User: The target is peptide methionine sulfoxide reductase MsrA: MFNFKILIFIYIIFFSPNLMATPKTEKATFAGGCFWCMEGPFESLPGVISVVAGYSGGKEFYPTYQEVSRGKTGHRESVQIEFDSSKIRYEELLTVFWNQIDPTDNGGQFADRGNQYRTGIFYHNQTQKKAAEKSKREISESKKFPGSIVVEIIPFTSFYPAEDYHQNYYKTNSEQYKKYKKYSGREDYLEKMCRQR

The starting nanobody, numbered sequentially, is: QLQLVESGGGLVQAGGSMRLSCAASGSVSLENVGWHRQAPGKQRELVAAISRYGAGYDDSVKGRFTISRDNTKNTVYLQMNSLKVEDTAVYYCARLELGHFLTFKYWGQGTQVTVSS

Structure prediction before any mutation:
Amino acid sequence: MFNFKILIFIYIIFFSPNLMATPKTEKATFAGGCFWCMEGPFESLPGVISVVAGYSGGKEFYPTYQEVSRGKTGHRESVQIEFDSSKIRYEELLTVFWNQIDPTDNGGQFADRGNQYRTGIFYHNQTQKKAAEKSKREISESKKFPGSIVVEIIPFTSFYPAEDYHQNYYKTNSEQYKKYKKYSGREDYLEKMCRQR
Amino acid sequence: QLQLVESGGGLVQAGGSMRLSCAASGSVSLENVGWHRQAPGKQRELVAAISRYGAGYDDSVKGRFTISRDNTKNTVYLQMNSLKVEDTAVYYCARLELGHFLTFKYWGQGTQVTVSS
Repeated sequence: MFNFKILIFIYIIFFSPNLMATPKTEKATFAGGCFWCMEGPFESLPGVISVVAGYSGGKEFYPTYQEVSRGKTGHRESVQIEFDSSKIRYEELLTVFWNQIDPTDNGGQFADRGNQYRTGIFYHNQTQKKAAEKSKREISESKKFPGSIVVEIIPFTSFYPAEDYHQNYYKTNSEQYKKYKKYSGREDYLEKMCRQR
Repeated sequence: QLQLVESGGGLVQAGGSMRLSCAASGSVSLENVGWHRQAPGKQRELVAAISRYGAGYDDSVKGRFTISRDNTKNTVYLQMNSLKVEDTAVYYCARLELGHFLTFKYWGQGTQVTVSS
């Protein structure tokens, strides 16, 4: 009798919803030009669960890199971030996003020209929309940038992961990635903006 | 069609200076341009590139070469200072396409630079 009651009590403790509670996760989707460059800044953040390079904003289903890179789809190169909202706020992700881009460039990002490289914030809900709008106002009012802030705030509709060889490119092809940053103008721009804080 | 034309090459002594020009034959923006060189028996290599965001240089030329753009003349320049015999090559300009895979198009015919000791 005593052992059976102890086993039931222990069994209930093992199956307690509190011990198996999944962290409340949210998704954020950003277009900041070349998605190789957008993975690293987010992956190192405490509270970020995953960062996936892919395509968002177009009507086309399951686009390939080849289709998107020709600029013939409505899709933009994007990253989708899964994060634990109890450990990191959406506003912190916005801060990282703003630090990785030229928000005044409406033709692409750095040497990457075309619609597929245009910046955007794809909001998943009204809370994200309001936070994105507030952050854009603060960036505009700061006068940190020499032109109009052209980053679009867009309803999220779809995200398609890019091909596996694109994922974590900054790690798996680091020498080629470094050459890209050197000659695309991205490295020089980000260094200038860091000095201007 | 877009065509690029290099000029300004020639013979110069080591330690000297030379300025190369890259112009489009048509009315086309040279927003993103790279200068390349090919020494005898070597592969063509990128040595400098320019965009609206700045310039990048190969380590072998950094501090000696300066790439610049004059938008009023639609012309890109490569200023080469403190020239070395190792800088002897045919120099080409090309427009940068498909940025993160550093693809170049509309190559010119090249201009010979010869640095004598």

Advisor: Every structure and binding outcome discussed here is a computational prediction, not a measurement.

User: I need a binder at least as good as the starting baseline. Does Ala55→Thr in CDR2 clear that bar?

Advisor: Yes, it is predicted to roughly match it. Ala55 only grazes target Asp188, while threonine forms a backbone hydrogen bond there. Elsewhere, binder His100 loses its backbone bond to target Asp112, and binder Phe101 leaves target Tyr65. These changes may cancel out, and Ala55 stays.

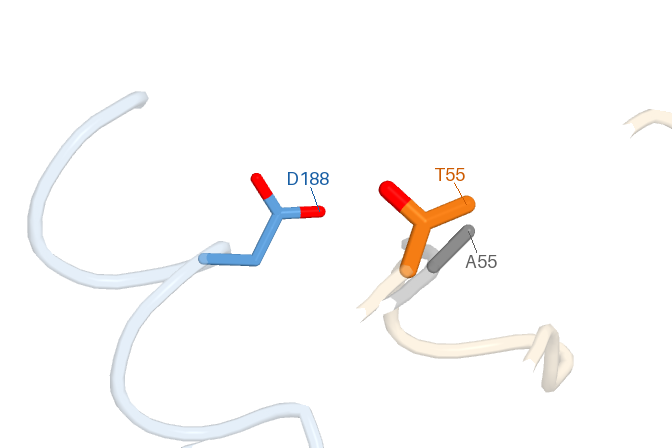
Ala55→Thr beside target Asp188, with the old side chain gray, the new one orange and target residues blue. Dashes in these pictures mark polar contacts in a single prediction; the discussion ignores those that don't recur across predictions.

User: Is Ser51→Ala in CDR2 bad news for binding?

Advisor: No, good news: predicted binding rises. Serine skims target Ser184 and Gly185, whereas alanine rests against target Ala111. Binder Asn32 gains a hydrogen bond to the Ala111 backbone, although binder Tyr53 loses hydrogen bonds to target Asp102 and Asp105 and contact with Phe110. A small nonpolar group seems to suit this spot. Ala51 joins the baseline.

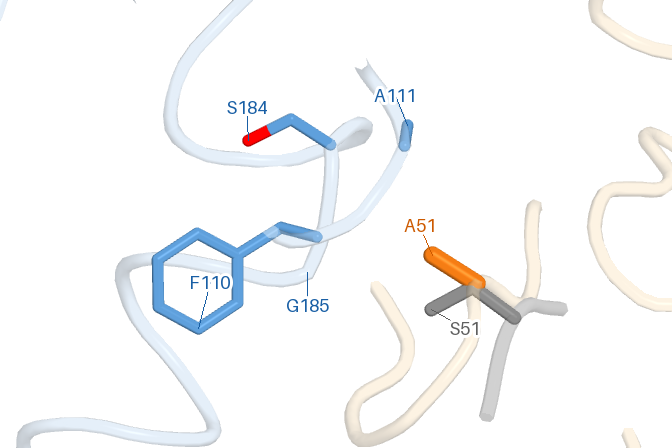
Ser51→Ala with target Phe110, Ala111, Ser184 and Gly185.

User: Before I order Asp58→Leu in CDR2, does it hurt binding?

Advisor: No, it is essentially neutral in the prediction. Both residues make a backbone hydrogen bond with target Tyr183, which suggests the charge is dispensable. Binder His100 trades contact with target Tyr117 for Tyr65. The baseline keeps Asp58.

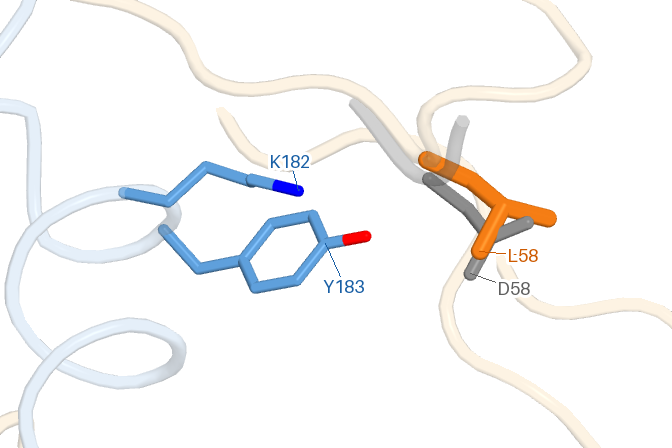
Asp58→Leu with target Lys182 and Tyr183.

User: Does Ala51→Lys at least match the baseline?

Advisor: No, it is predicted to fall far short. Alanine fits against target Ala111, but the lysine variant has no reliable modelled placement, so its contacts cannot be read. A long, charged side chain may simply not fit. Ala51 stays.

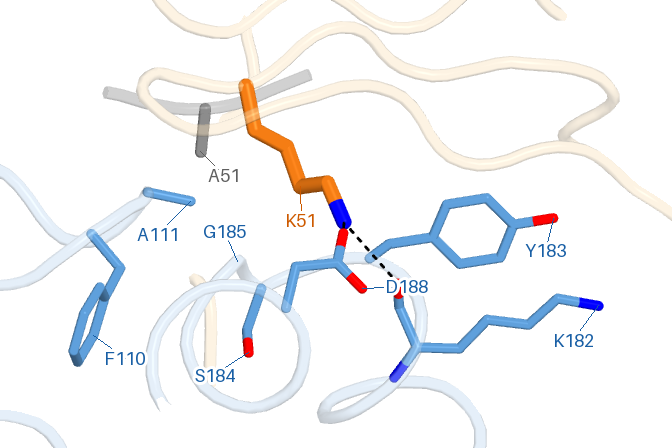
Ala51→Lys with target residues including Ala111, Tyr183, Ser184 and Gly185.

User: Is Gly99→Phe in CDR3 bad news?

Advisor: Yes, predicted binding suffers badly. Glycine makes a backbone hydrogen bond with target Asp112. Phenylalanine loses it and presses against target Ala111, Asp112, Tyr180, Tyr183 and Ser184, while binder Arg52 stops packing against target Asp105. The ring probably crowds the loop, so added contact need not mean a better fit. Gly99 stays.

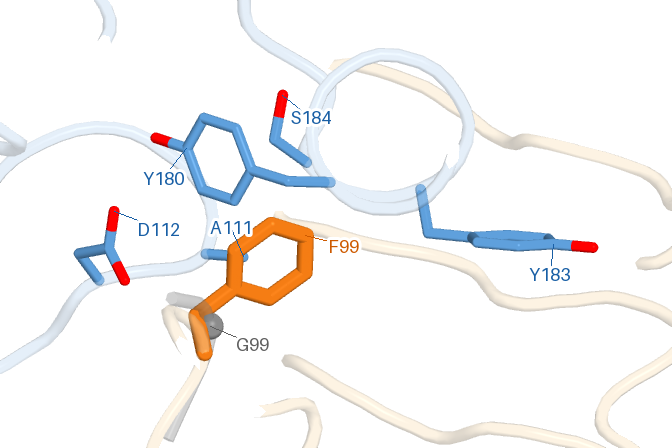
Gly99→Phe with target Ala111, Asp112, Tyr180, Tyr183 and Ser184.

User: Before Tyr53→Gly in CDR2 goes on the order sheet, does it hurt?

Advisor: No, it is predicted to help greatly. Tyrosine leans on target Tyr189, while glycine only brushes that residue and others nearby. Binder Arg52 now settles against target Phe110. Removing the ring may let CDR2 seat more comfortably, or allow a backbone shape that favors glycine. Gly53 is carried forward with Ala51.

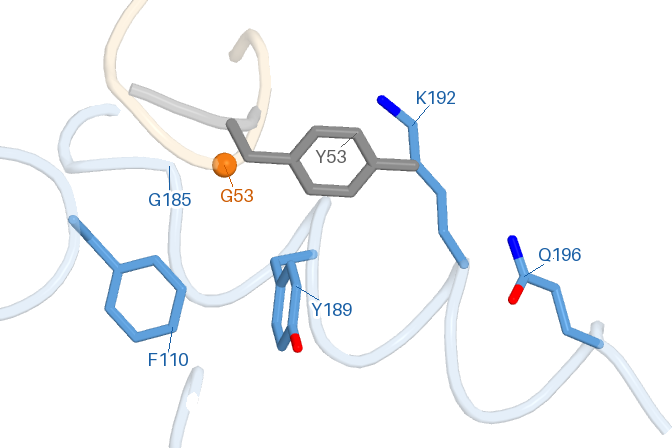
Tyr53→Gly with target Phe110, Gly185, Tyr189, Lys192 and Gln196.

User: Does Phe101→Gly in CDR3 clear the new bar?

Advisor: Yes, its computed binding is about level. The ring lies against target Trp36 and Tyr65, whereas glycine scarcely reaches Trp36. Binder His100 also loses its backbone bond to target Asp112. The aromatic contacts apparently contribute less than their appearance suggests. The baseline keeps Phe101.

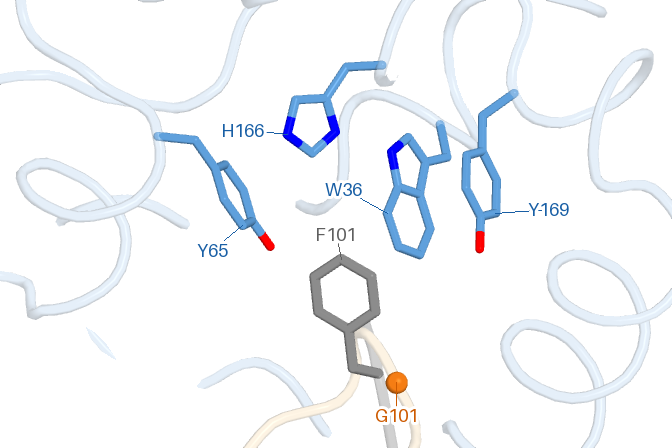
Phe101→Gly with target Trp36, Tyr65, His166 and Tyr169.

User: Frankly, is Gly54→Ala in CDR2 bad for binding?

Advisor: Yes, predicted binding drops sharply. Glycine sits lightly by target Gly185, Asp188 and Lys192, and alanine presses on Gly185. Over in CDR3, binder Gly99 and His100 lose their backbone bonds to target Asp112 and binder Phe101 leaves target Tyr65, though His100 gains packing with target Glu77. Even a methyl group here may shift how the nanobody sits. Gly54 stays.

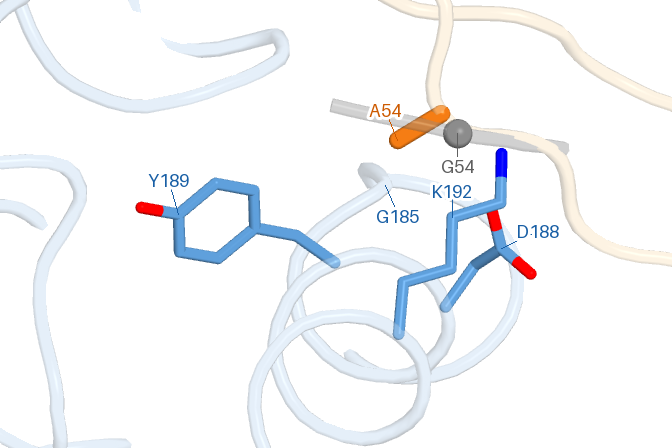
Gly54→Ala with target Gly185, Asp188, Tyr189 and Lys192.

User: If I order Tyr57→Val in CDR2, does it cost me binding?

Advisor: No, it is expected to be essentially neutral. Valine preserves the backbone hydrogen bond with target Lys182, an interaction that apparently needs no aromatic ring. Tyr57 remains in the baseline.

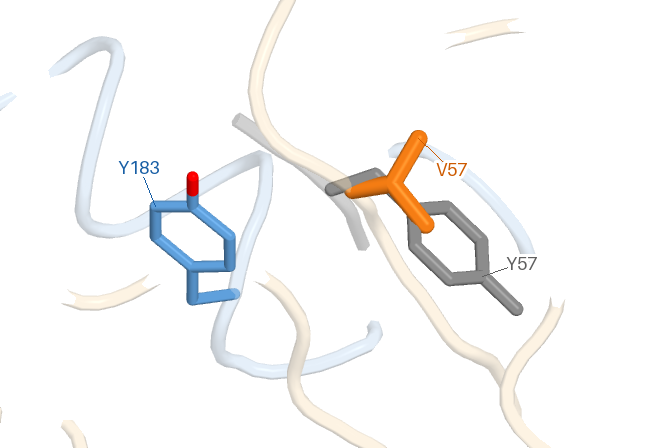
Tyr57→Val beside target Tyr183.

User: Is Leu98→Ser in CDR3 at least as good as the baseline?

Advisor: Yes, and it is predicted to surpass it. Leucine makes only glancing contact with target Ser69 and Asp112. Serine hydrogen-bonds to the backbone of target Ala111 and Arg113 and nestles against Asp112 and Tyr117, so a small hydroxyl seems to suit this loop.

Its neighbors adjust too. Binder Gly99 gains a backbone bond with target Tyr65. Binder His100 loses its bond to Tyr65 and its contact with target Phe35, but packs against target Glu77 and bonds to Asp112 through its side chain instead of the backbone. Ser98 joins the baseline.

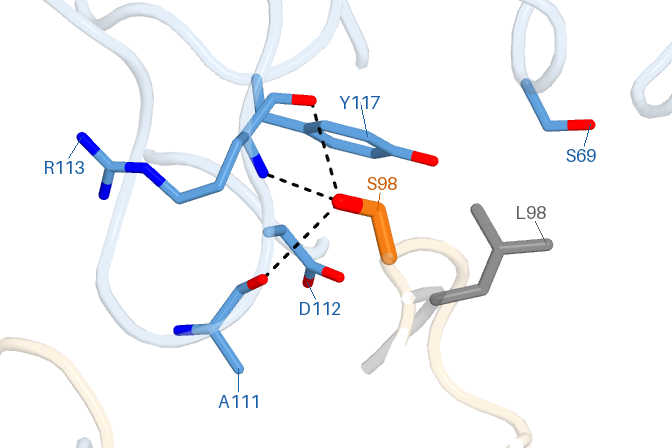
Leu98→Ser with target Ser69, Ala111, Asp112, Arg113 and Tyr117.

User: Is Glu31→Lys in CDR1 bad news?

Advisor: No, the prediction is neutral. Glutamate hardly meets target Arg113, and lysine finds no lasting partner. The position is probably too peripheral for a charge reversal to matter. Glu31 stays.

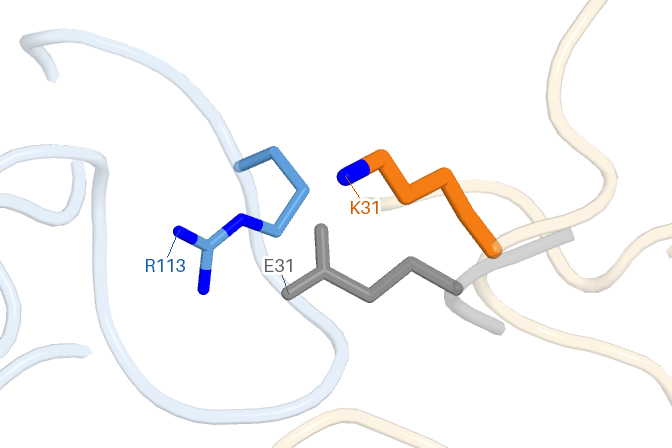
Glu31→Lys beside target Arg113.

User: Before I order Ala51→Tyr, does that substitution hurt?

Advisor: Yes, modelled binding suffers heavily. Alanine touches target Ala111 and Ser184, and tyrosine extends to Tyr183 and Gly185 as well. However, binder Arg52 leaves target Phe110, and binder Ala55 and Tyr57 lose their backbone bonds with target Asp188 and Lys182, respectively. Together with the lysine trial, this suggests there is room only for a small residue. Ala51 stays.

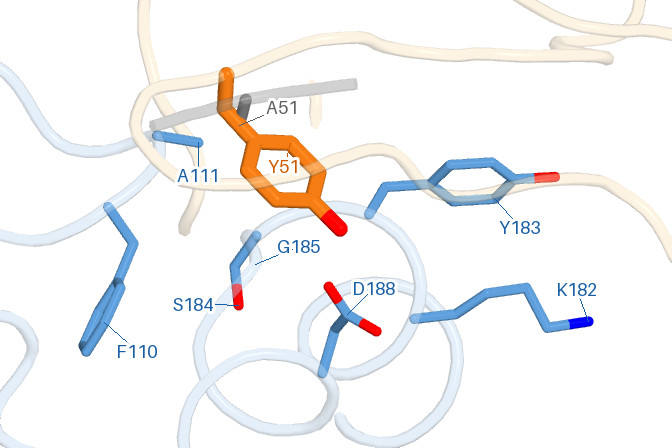
Ala51→Tyr with target residues including Phe110, Ala111, Tyr183, Ser184 and Gly185.

User: Does Ala49→Leu in CDR2 meet the baseline's standard?

Advisor: No, it is predicted to fall short. Both residues contact target Tyr183. With leucine, binder Glu31 forms a salt bridge with target Arg113, binder Asn32 moves from target Ala111 to Arg113, and binder Leu46 gains a backbone bond with Tyr183. Yet binder Ala51 leaves target Ser184, and binder Tyr57 loses its bond with target Lys182. The extra bulk may tilt CDR2 away. Ala49 stays.

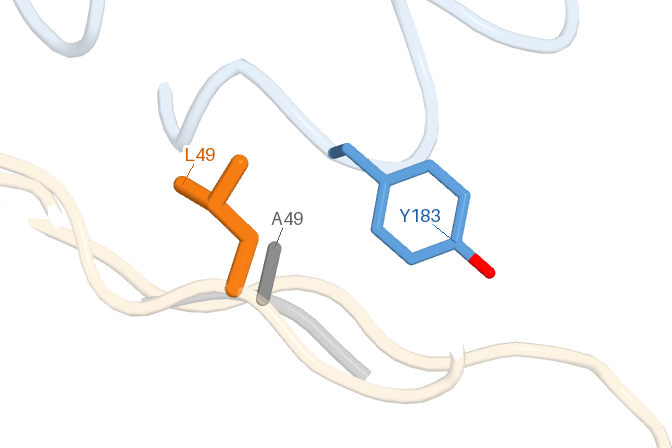
Ala49→Leu beside target Tyr183.

User: Does His100→Met in CDR3 spell trouble?

Advisor: Yes, predicted binding weakens. Histidine sits among target Cys34, Trp36, Tyr65, Tyr117 and Tyr180, hydrogen-bonding to Glu77 and Asp112. Methionine fills much the same pocket but makes only a backbone bond with Asp112. Binder Ser98 and Gly99 lose their respective bonds to target Arg113 and Tyr65, and binder Leu102 leaves target Tyr180. The pocket seems to need polar partners as well as bulk. His100 stays.

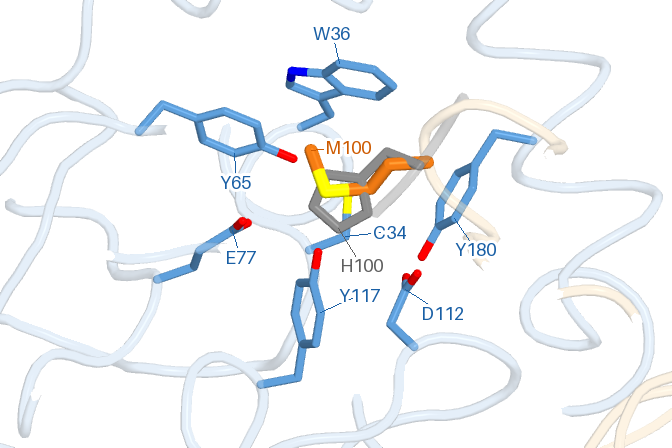
His100→Met with target Cys34, Trp36, Tyr65, Glu77, Asp112, Tyr117 and Tyr180.

User: Before I add Gly56→Val in CDR2 to the order, does it hurt binding?

Advisor: Yes, severely, according to the prediction. Glycine lightly touches target Lys182 and Tyr183, while the valine variant yields no trustworthy bound arrangement. Its branched side chain may clash or strain the turn, but there are no contacts to confirm either. Gly56 stays.

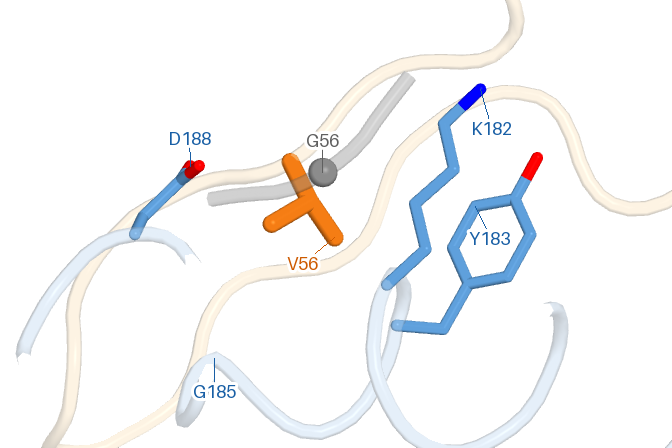
Gly56→Val with target Lys182, Tyr183, Gly185 and Asp188.

User: Which design ranks highest, and what does this target want?

Advisor: The best design combines Ser51→Ala, Tyr53→Gly and Leu98→Ser. It has a confidently modelled interface and is predicted to bind far better than the start.

Its sequence is: QLQLVESGGGLVQAGGSMRLSCAASGSVSLENVGWHRQAPGKQRELVAAIARGGAGYDDSVKGRFTISRDNTKNTVYLQMNSLKVEDTAVYYCARLESGHFLTFKYWGQGTQVTVSS

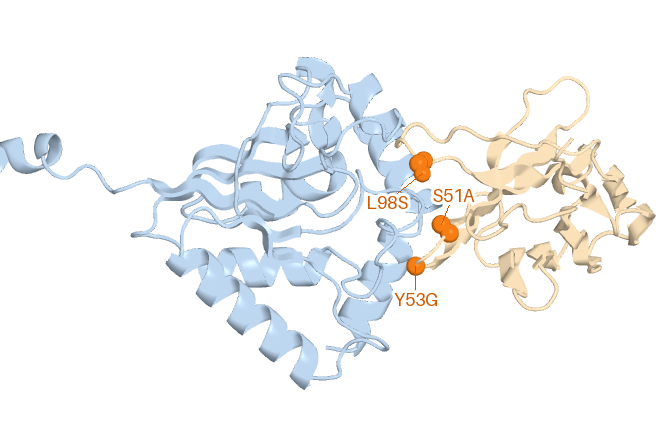
The final complex, with the target pale blue, the binder pale orange and side chains that differ from the start as orange spheres.

In CDR3, the predictions favor histidine at 100 for the target's aromatic and acidic pocket, glycine at 99, and a small hydrogen-bonding serine at 98 against the target's Ala111 to Arg113 loop. In CDR2, they favor compact residues: alanine at 49 and 51, and glycine at 53, 54 and 56.

Binder Arg52 and Asp59 form salt bridges with target Asp105 and Lys182, and binder Leu46 and Leu102 rest against target Tyr183, though no trial tests these positions. Binder positions 31, 55, 57, 58 and 101 each tolerate the one substitution tried. The predictions favor keeping His100's side-chain hydrogen bonds and avoiding added bulk at 49, 51, 54, 56 and 99, even where a larger residue touches more of the target.